Scientist: The target is archaeal large ribosomal subunit protein eL31: MADDELQLERIYTIPLRKLYRVPRTRRAPVAMRIVEDFLVRHMKPERDGVAVRTAAEARKGKSEERALFIDPPVNEAIWARGIEKPPSRIRVRALKFEDGSVVVHLAE

The starting nanobody, numbered sequentially along its chain, is: QLQLVESGGGLVQAGGSMRLSCAASGTISLYFMGWHRQAPGKQRELVAKINPLKAKYDDSVKGRFTISRDNTKNTVYLQMNSLKVEDTAVYYCAARDLTSKEWAYWGQGTQVTVSS

A model of the two together, with the target as the first chain:
């Protein structure tokens, strides 16, 4: 079982300023999409050795087959002040393993 | 400190099935969780592991054993089907931080005996 070794560890502060262009009632869901898109672009998660191109591709399939896992506290931090008031940035730690899978949780 | 408690072991005939459970004292979402086994006179070996995304298996149990997790109950399971006498062992639940190479937390073990 060699495919579970840590290949890459990165800490990111993900800016969410693009939300100023988003209607208030959609800001938290869009913030989550921004975070997912950022992680796909920078960590390049893989499913069965093939890089996924979008967050939707990364989440496709059952949880055991997904290429990207975002720990629930990340979503909770984005929603903490309600749908209209996500934070202006969020700090996360992303871990990529030899099988290409990426696990993400709040930093600190 | 994460505490792990196994249950579900016992005696089963060859060809039978058994399900082991491992209850954790805290959140398991950011750990590798694994089942190890130790047969008499042999070294402890990892048979299945799972992180938030994927499960992996030793070749000797592929297709017969299934590891799963229930994050709402902080519990890990090992479904063992088509059991063979050589599966007889003490089975241990273990946890490893995703950034560590070592299994740091261990349960007490549960005996699985497969009779012919």
């Amino acid at each position: 079982m060699a495919d579970d070794e840590l290949q890459l560890e990165r800490i990111y502060t993900i800016p969410l300023r693009k939300l100023y262009r988003v209607p208030r009632t959609r800001r938290a869901p869009v913030a989550m999409r921004i975070v997912e898109d950022f992680l796909v672009r920078h960590m390049k998660p893989e499913r069965d050795g093939v890089a996924v191109r979008t967050a939707a591709e990364a989440r496709k399939g059952k949880s055991e087959e997904r290429a990207l896992f975002i720990d629930p506290p990340v979503n909770e931090a984005i929603w903490a002040r309600g749908i209209e008031k996500p934070p202006s940035r969020i700090r996360v730690r992303a871990l990529k393993f030899e099988d290409g899978s990426v696990v993400v949780h709040l930093a600190e | 400190q994460l505490q792990l408690v196994e249950s579900g072991g016992g005696l089963v005939q060859a060809g039978g099935s058994m399900r082991l459970s491992c209850a954790a004292s805290g959140t398991i979402s950011l750990y590798f969780m694994g089942w190890h086994r130790q047969a008499p006179g042999k070294q402890r070996e990892l048979v299945a592991k799972i992180n938030p995304l994927k499960a992996k298996y030793d070749d000797s149990v592929k297709g017969r054993f299934t590891i799963s997790r229930d994050n709402t109950k902080n519990t890990v399971y090992l479904q063992m089907n088509s059991l063979k006498v050589e599966d007889t062992a003490v089975y241990y639940c273990a946890a490893r931080d995703l950034t560590s190479k070592e299994w740091a937390y261990w349960g007490q073990g549960t005996q699985v005996t497969v009779s012919s």

Colleague: All structures and binding effects here are predicted, not measured.

Scientist: If the binder's L98->I variant were built, would it beat the starting design?

Colleague: Probably not; it is predicted to fall far short. L98, in CDR3, rests against the target's strand residues L95, F97 and V103, while the variant has no reliable pose. Isoleucine is similarly hydrophobic, so its branching near the backbone may be the problem.

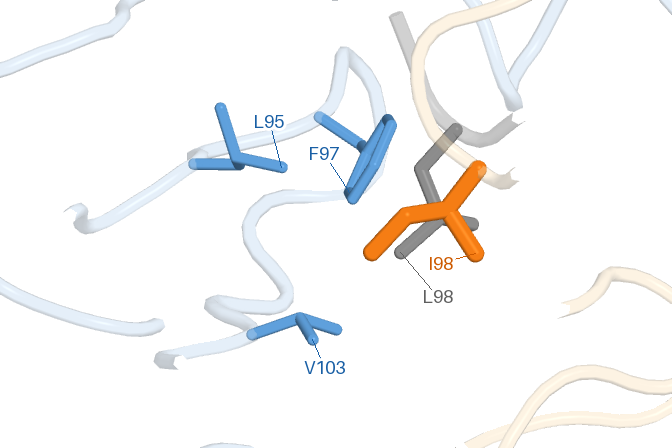
L98->I, with the old side chain gray, the new one orange, and target L95, F97 and V103 blue. In every panel, a dashed line is a polar contact in that particular model; only those that persist from model to model count as bonds in the text.

Scientist: True or false: Y57->R in CDR2 would boost affinity.

Colleague: False; predicted affinity drops sharply. The tyrosine only grazes target M1, and the candidate cannot be placed confidently. That slight contact doesn't explain the loss.

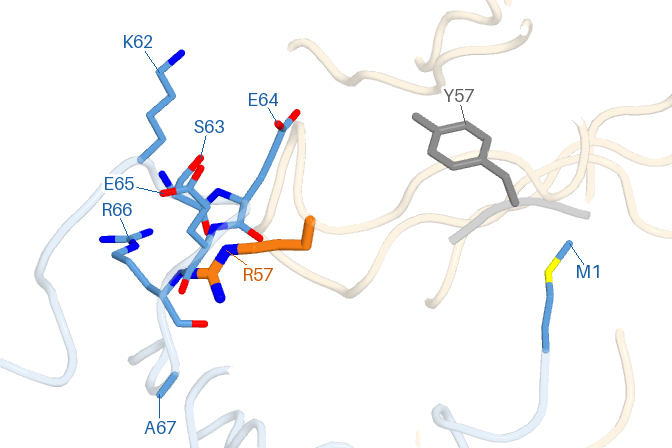
Y57->R, laid onto the earlier design's pose, with target M1 and K62 through A67.

Scientist: True or false: K54->Y in CDR2 would cost some binding.

Colleague: True, much of the predicted binding is lost. K54 forms a salt bridge with target D99, which neutral tyrosine cannot replace. That may be why no convincing complex emerges.

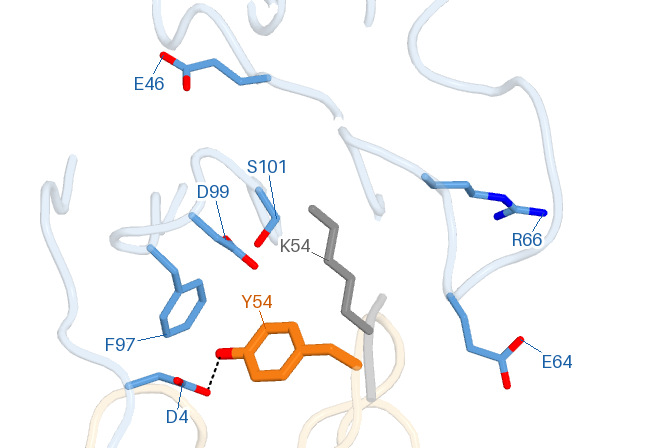
K54->Y with target R66, F97, D99 and S101.

Scientist: If F32->K were made in CDR1, would binding suffer?

Colleague: No, it is expected to hold steady. Phenylalanine lies against target D4 and F97; lysine instead forms a salt bridge with D4 and a hydrogen bond to its backbone. Binder R96 switches from target D4 to E5, and binder L30 and L98 lose some packing. The trade appears even, and the baseline keeps F32.

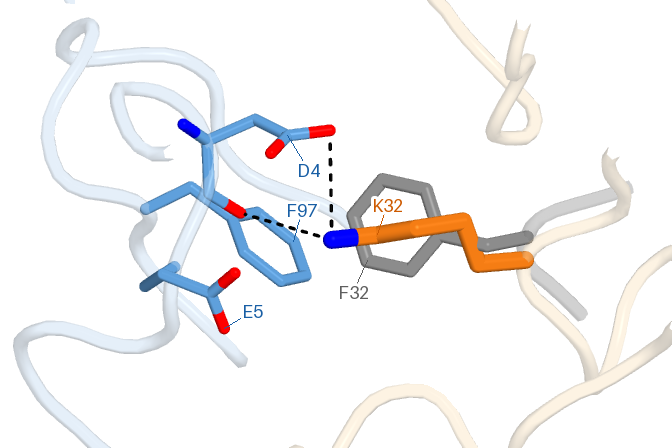
F32->K with target D4, E5 and F97.

Scientist: How would you characterise the impact of P52->V, in CDR2, on the bound state?

Colleague: The modelled bound state is destabilised. Proline sits against target F69, whereas valine leaves the pose uncertain. Proline's ring may hold this loop in shape.

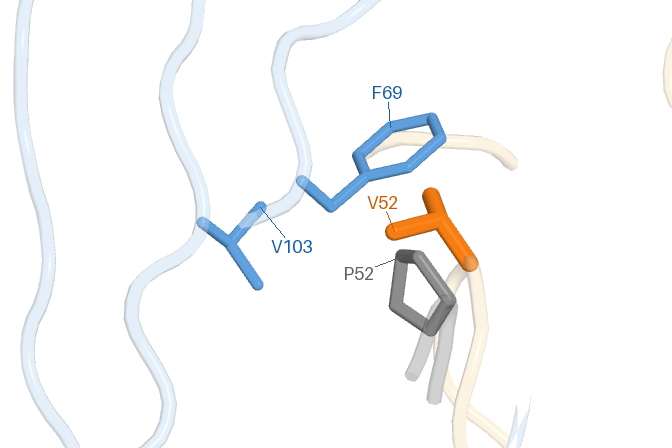
P52->V with target F69 and V103.

Scientist: Is the P52->W candidate a stronger binder than the baseline, or a weaker one?

Colleague: A weaker one, by prediction, again without a dependable pose. A large aromatic ring apparently cannot replace proline's compact fit against target F69.

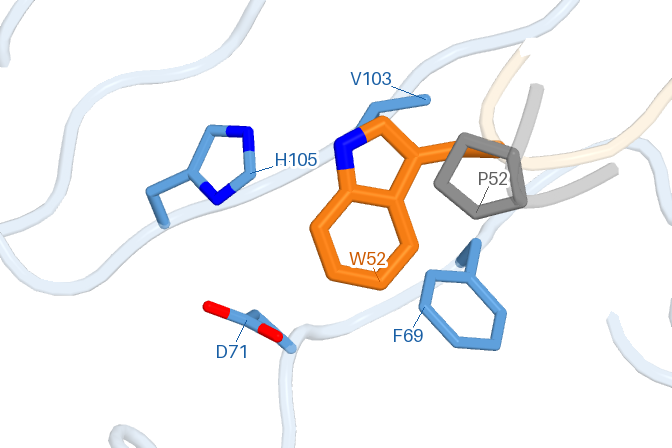
P52->W with target F69, D71, V103 and H105.

Scientist: Would a candidate with L30->H in CDR1 beat the baseline?

Colleague: Most likely, yes. Leucine touches target D71 and H105; histidine keeps only H105, while binder S29 gains a backbone hydrogen bond to that residue. Binder K56 stops packing against target D3, and binder R96 loses its bridge to target D4. A polar side chain may suit this polar patch better. H30 joins the baseline.

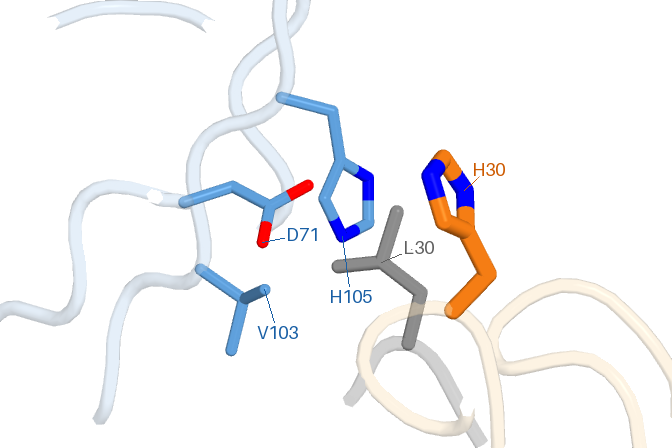
L30->H with target D71, V103 and H105.

Scientist: True or false: L53->Y in CDR2 would raise affinity.

Colleague: False; computed affinity falls steeply. L53 nestles among target R66, L68, F69, S101 and V103. Tyrosine yields no trustworthy pose, perhaps because its ring is too large for that space.

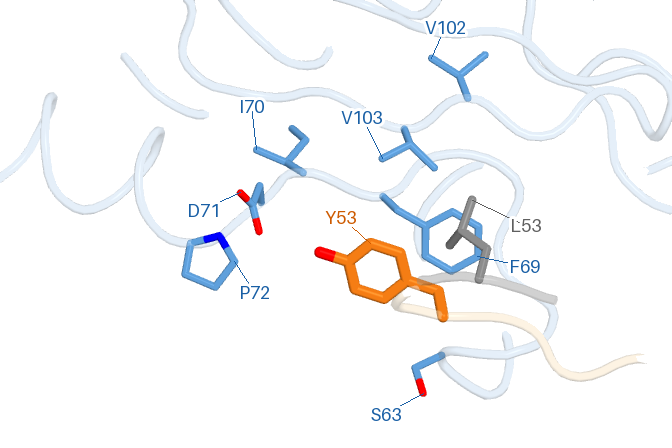
L53->Y with target S63, F69, D71 and V103.

Scientist: True or false: F32->P would cost the binder some of its grip.

Colleague: True, the predicted loss is large, and the placement becomes uncertain. Phenylalanine reaches target D4 and F97, and lysine also reaches D4. Proline may be too short, or may distort the backbone.

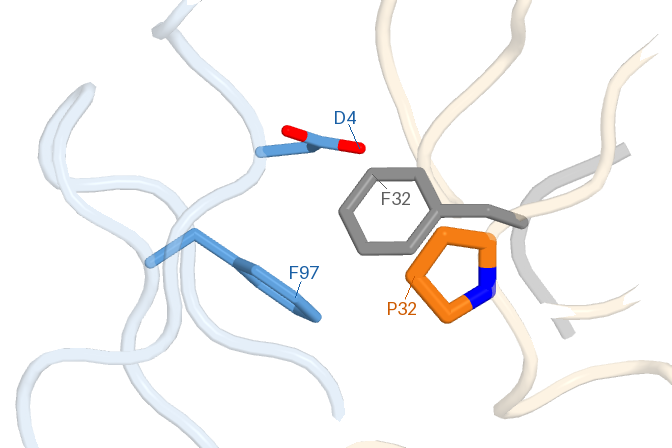
F32->P with target D4 and F97.

Scientist: Would binding suffer with S29->T in CDR1?

Colleague: No, it is predicted to improve. Both residues touch target F69, hydrogen-bond to D71 and make a backbone hydrogen bond to H105, so the contacts don't explain the gain. Threonine's extra methyl might steady the arrangement. T29 is carried forward.

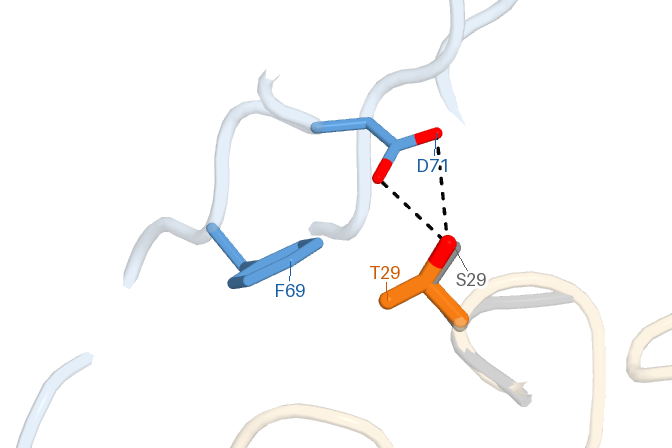
S29->T with target F69 and D71.

Scientist: What does the binder substitution L98->V do to the bound state?

Colleague: It greatly destabilises the predicted complex. Leucine's packing against target L95, F97 and V103 gives way to an unresolved pose. Valine branches near the backbone, like isoleucine, again suggesting that shape matters here.

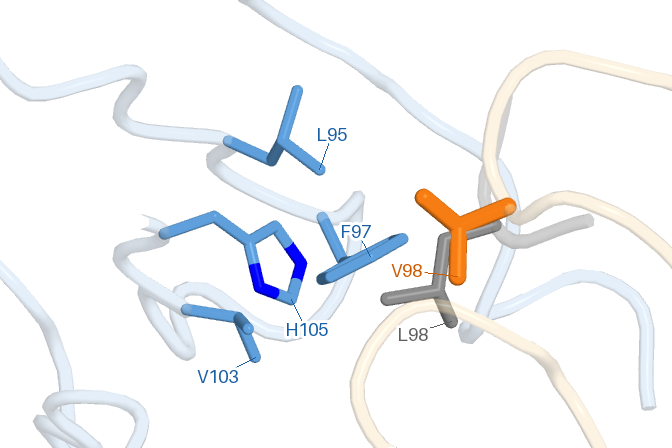
L98->V with target L95, F97, V103 and H105.

Scientist: Does K54->D make a stronger binder or a weaker one?

Colleague: A far weaker one, computationally. In this baseline the lysine leans on target S101. Aspartate puts a negative charge near target D99, which probably repels it.

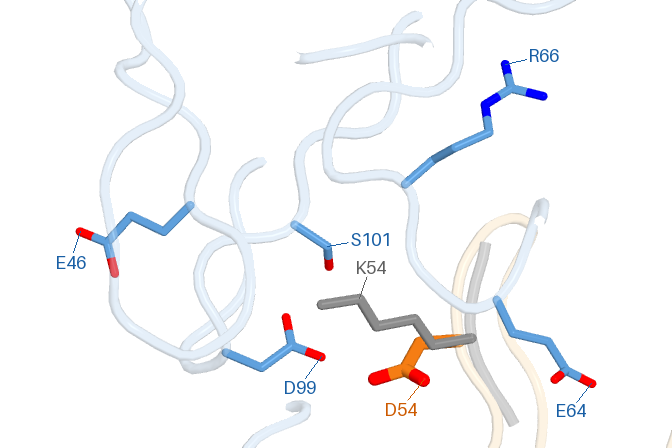
K54->D with target E64, R66, D99 and S101.

Scientist: Assuming T99->Y were built into CDR3, would it outbind the baseline?

Colleague: Probably not; it is expected to fall short. Threonine touches target L6 and L95. Tyrosine gives up L6 but meets target E9, R93, L95 and H105, hydrogen-bonding to the last. The wider reach may not repay the cost of accommodating the ring.

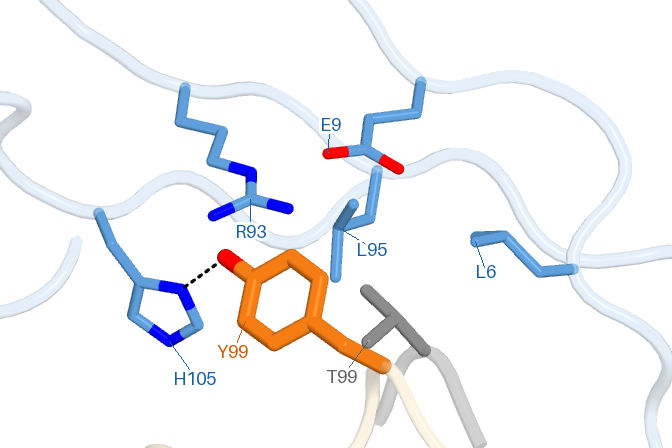
T99->Y with target L6, E9, R93, L95 and H105.

Scientist: True or false: N51->L in CDR2 would increase affinity.

Colleague: False; predicted affinity goes far down. Asparagine just brushes target F97 and S101, and leucine only skims those and D4. Binder L98 also loses target V103, and binder T99 loses target L95. Leucine may disturb the fit while offering little in return.

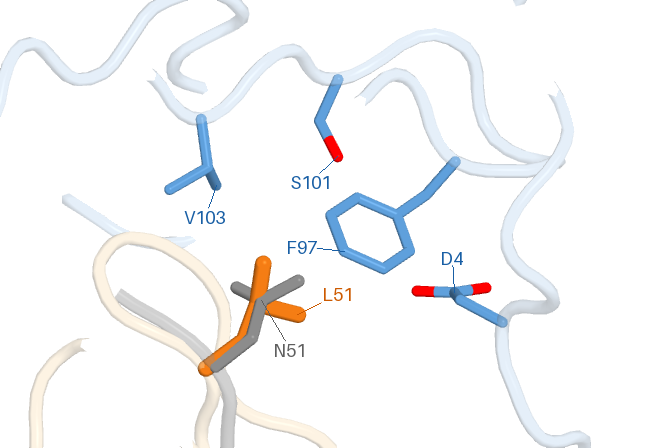
N51->L with target D4, F97, S101 and V103.

Scientist: True or false: N51->R would cost the binder some binding.

Colleague: False; it gains predicted binding. Where asparagine hardly reaches, arginine forms salt bridges with target D4 and D99, lies against F97 and hydrogen-bonds to S101. Binder K56 gains a hydrogen bond to target D3's backbone, although binder L98 loses target V103. Length and positive charge seem to suit this acidic site. R51 enters the baseline.

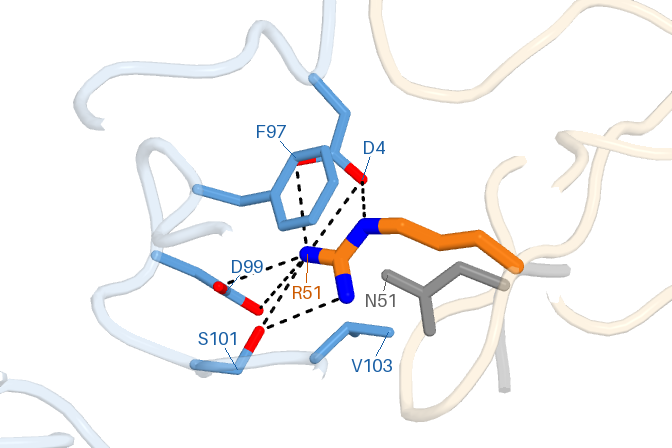
N51->R with target D4, F97, D99 and S101.

Scientist: If P52->V were made on this baseline, would binding suffer?

Colleague: Yes, predicted binding suffers badly. Valine keeps proline's contacts with target F69 and V103, but binder L53 loses target L68 and S101, and binder K56 loses its bond to target D3. Binder K49 does gain a salt bridge with target E5. Proline plausibly matters for positioning its neighbours.

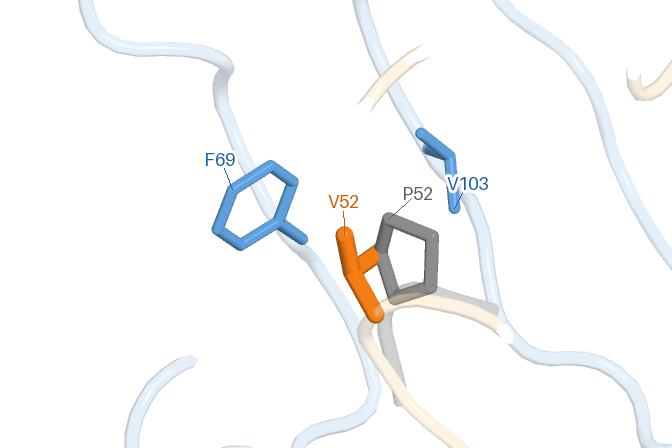
P52->V with target F69 and V103.

Scientist: How does K49->V, in CDR2, affect the bound state?

Colleague: The computed complex is strongly destabilised. Lysine rests against target M1, which valine scarcely reaches. Binder L53 loses target S101 and binder K56 its bond to target D3, though binder K54 regains its bridge to target D99. The long, positive side chain may help hold the target's acidic N-terminal segment.

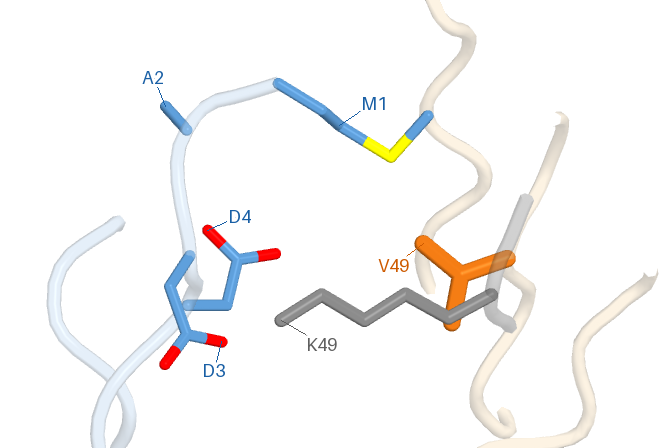
K49->V with target M1, A2, D3 and D4.

Scientist: Which better describes H30->K: a stronger binder or a weaker one?

Colleague: Neither; it is predicted to bind about equally. Lysine lies against target H105 just as histidine does, consistent with this site accepting different polar side chains. H30 stays.

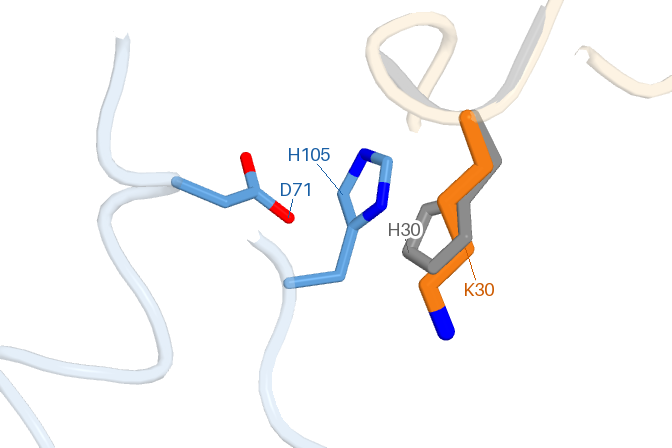
H30->K with target D71 and H105.

Scientist: Which design is best overall?

Colleague: The one carrying S29->T + L30->H + N51->R, predicted to bind far better than the start, with a confidently modelled interface: QLQLVESGGGLVQAGGSMRLSCAASGTITHYFMGWHRQAPGKQRELVAKIRPLKAKYDDSVKGRFTISRDNTKNTVYLQMNSLKVEDTAVYYCAARDLTSKEWAYWGQGTQVTVSS

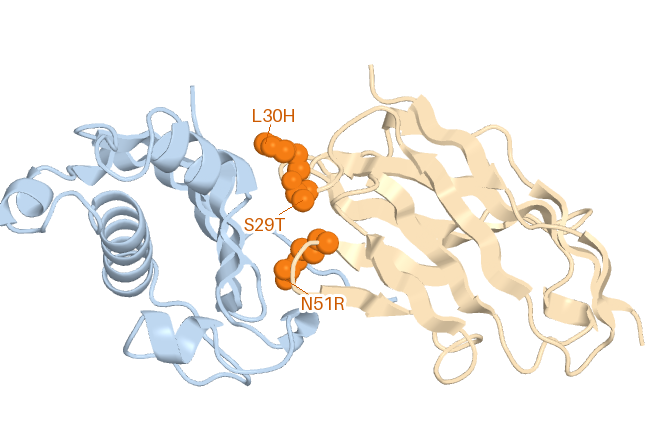
The final complex, with the target pale blue, the binder pale orange, and the side chains of binder T29, H30 and R51 as orange spheres.

Scientist: So what does this target want from a binder?

Colleague: The predictions favor positive charge toward its acidic loops and closely fitted hydrophobic side chains on its strands. For the loops, that means arginine at binder position 51, spanning target D4 and D99, with lysines kept at binder positions 49 and 54. For the strands, it means binder P52 and L53 against target F69, and binder L98 against target L95 and F97.

In CDR1, they favor threonine at 29 and histidine or lysine at 30, beside target D71 and H105. Binder position 32 accepts phenylalanine or lysine, both of which reach target D4. Binder Y57 is worth keeping despite its faint contact.

On the binder, the predictions disfavor aspartate or tyrosine at 54, valine at 49, leucine at 51, proline at 32, tyrosine at 53 or 99, and valine or tryptophan at 52. Even isoleucine or valine at 98 fares poorly, so hydrophobicity without the matching shape appears not to be enough.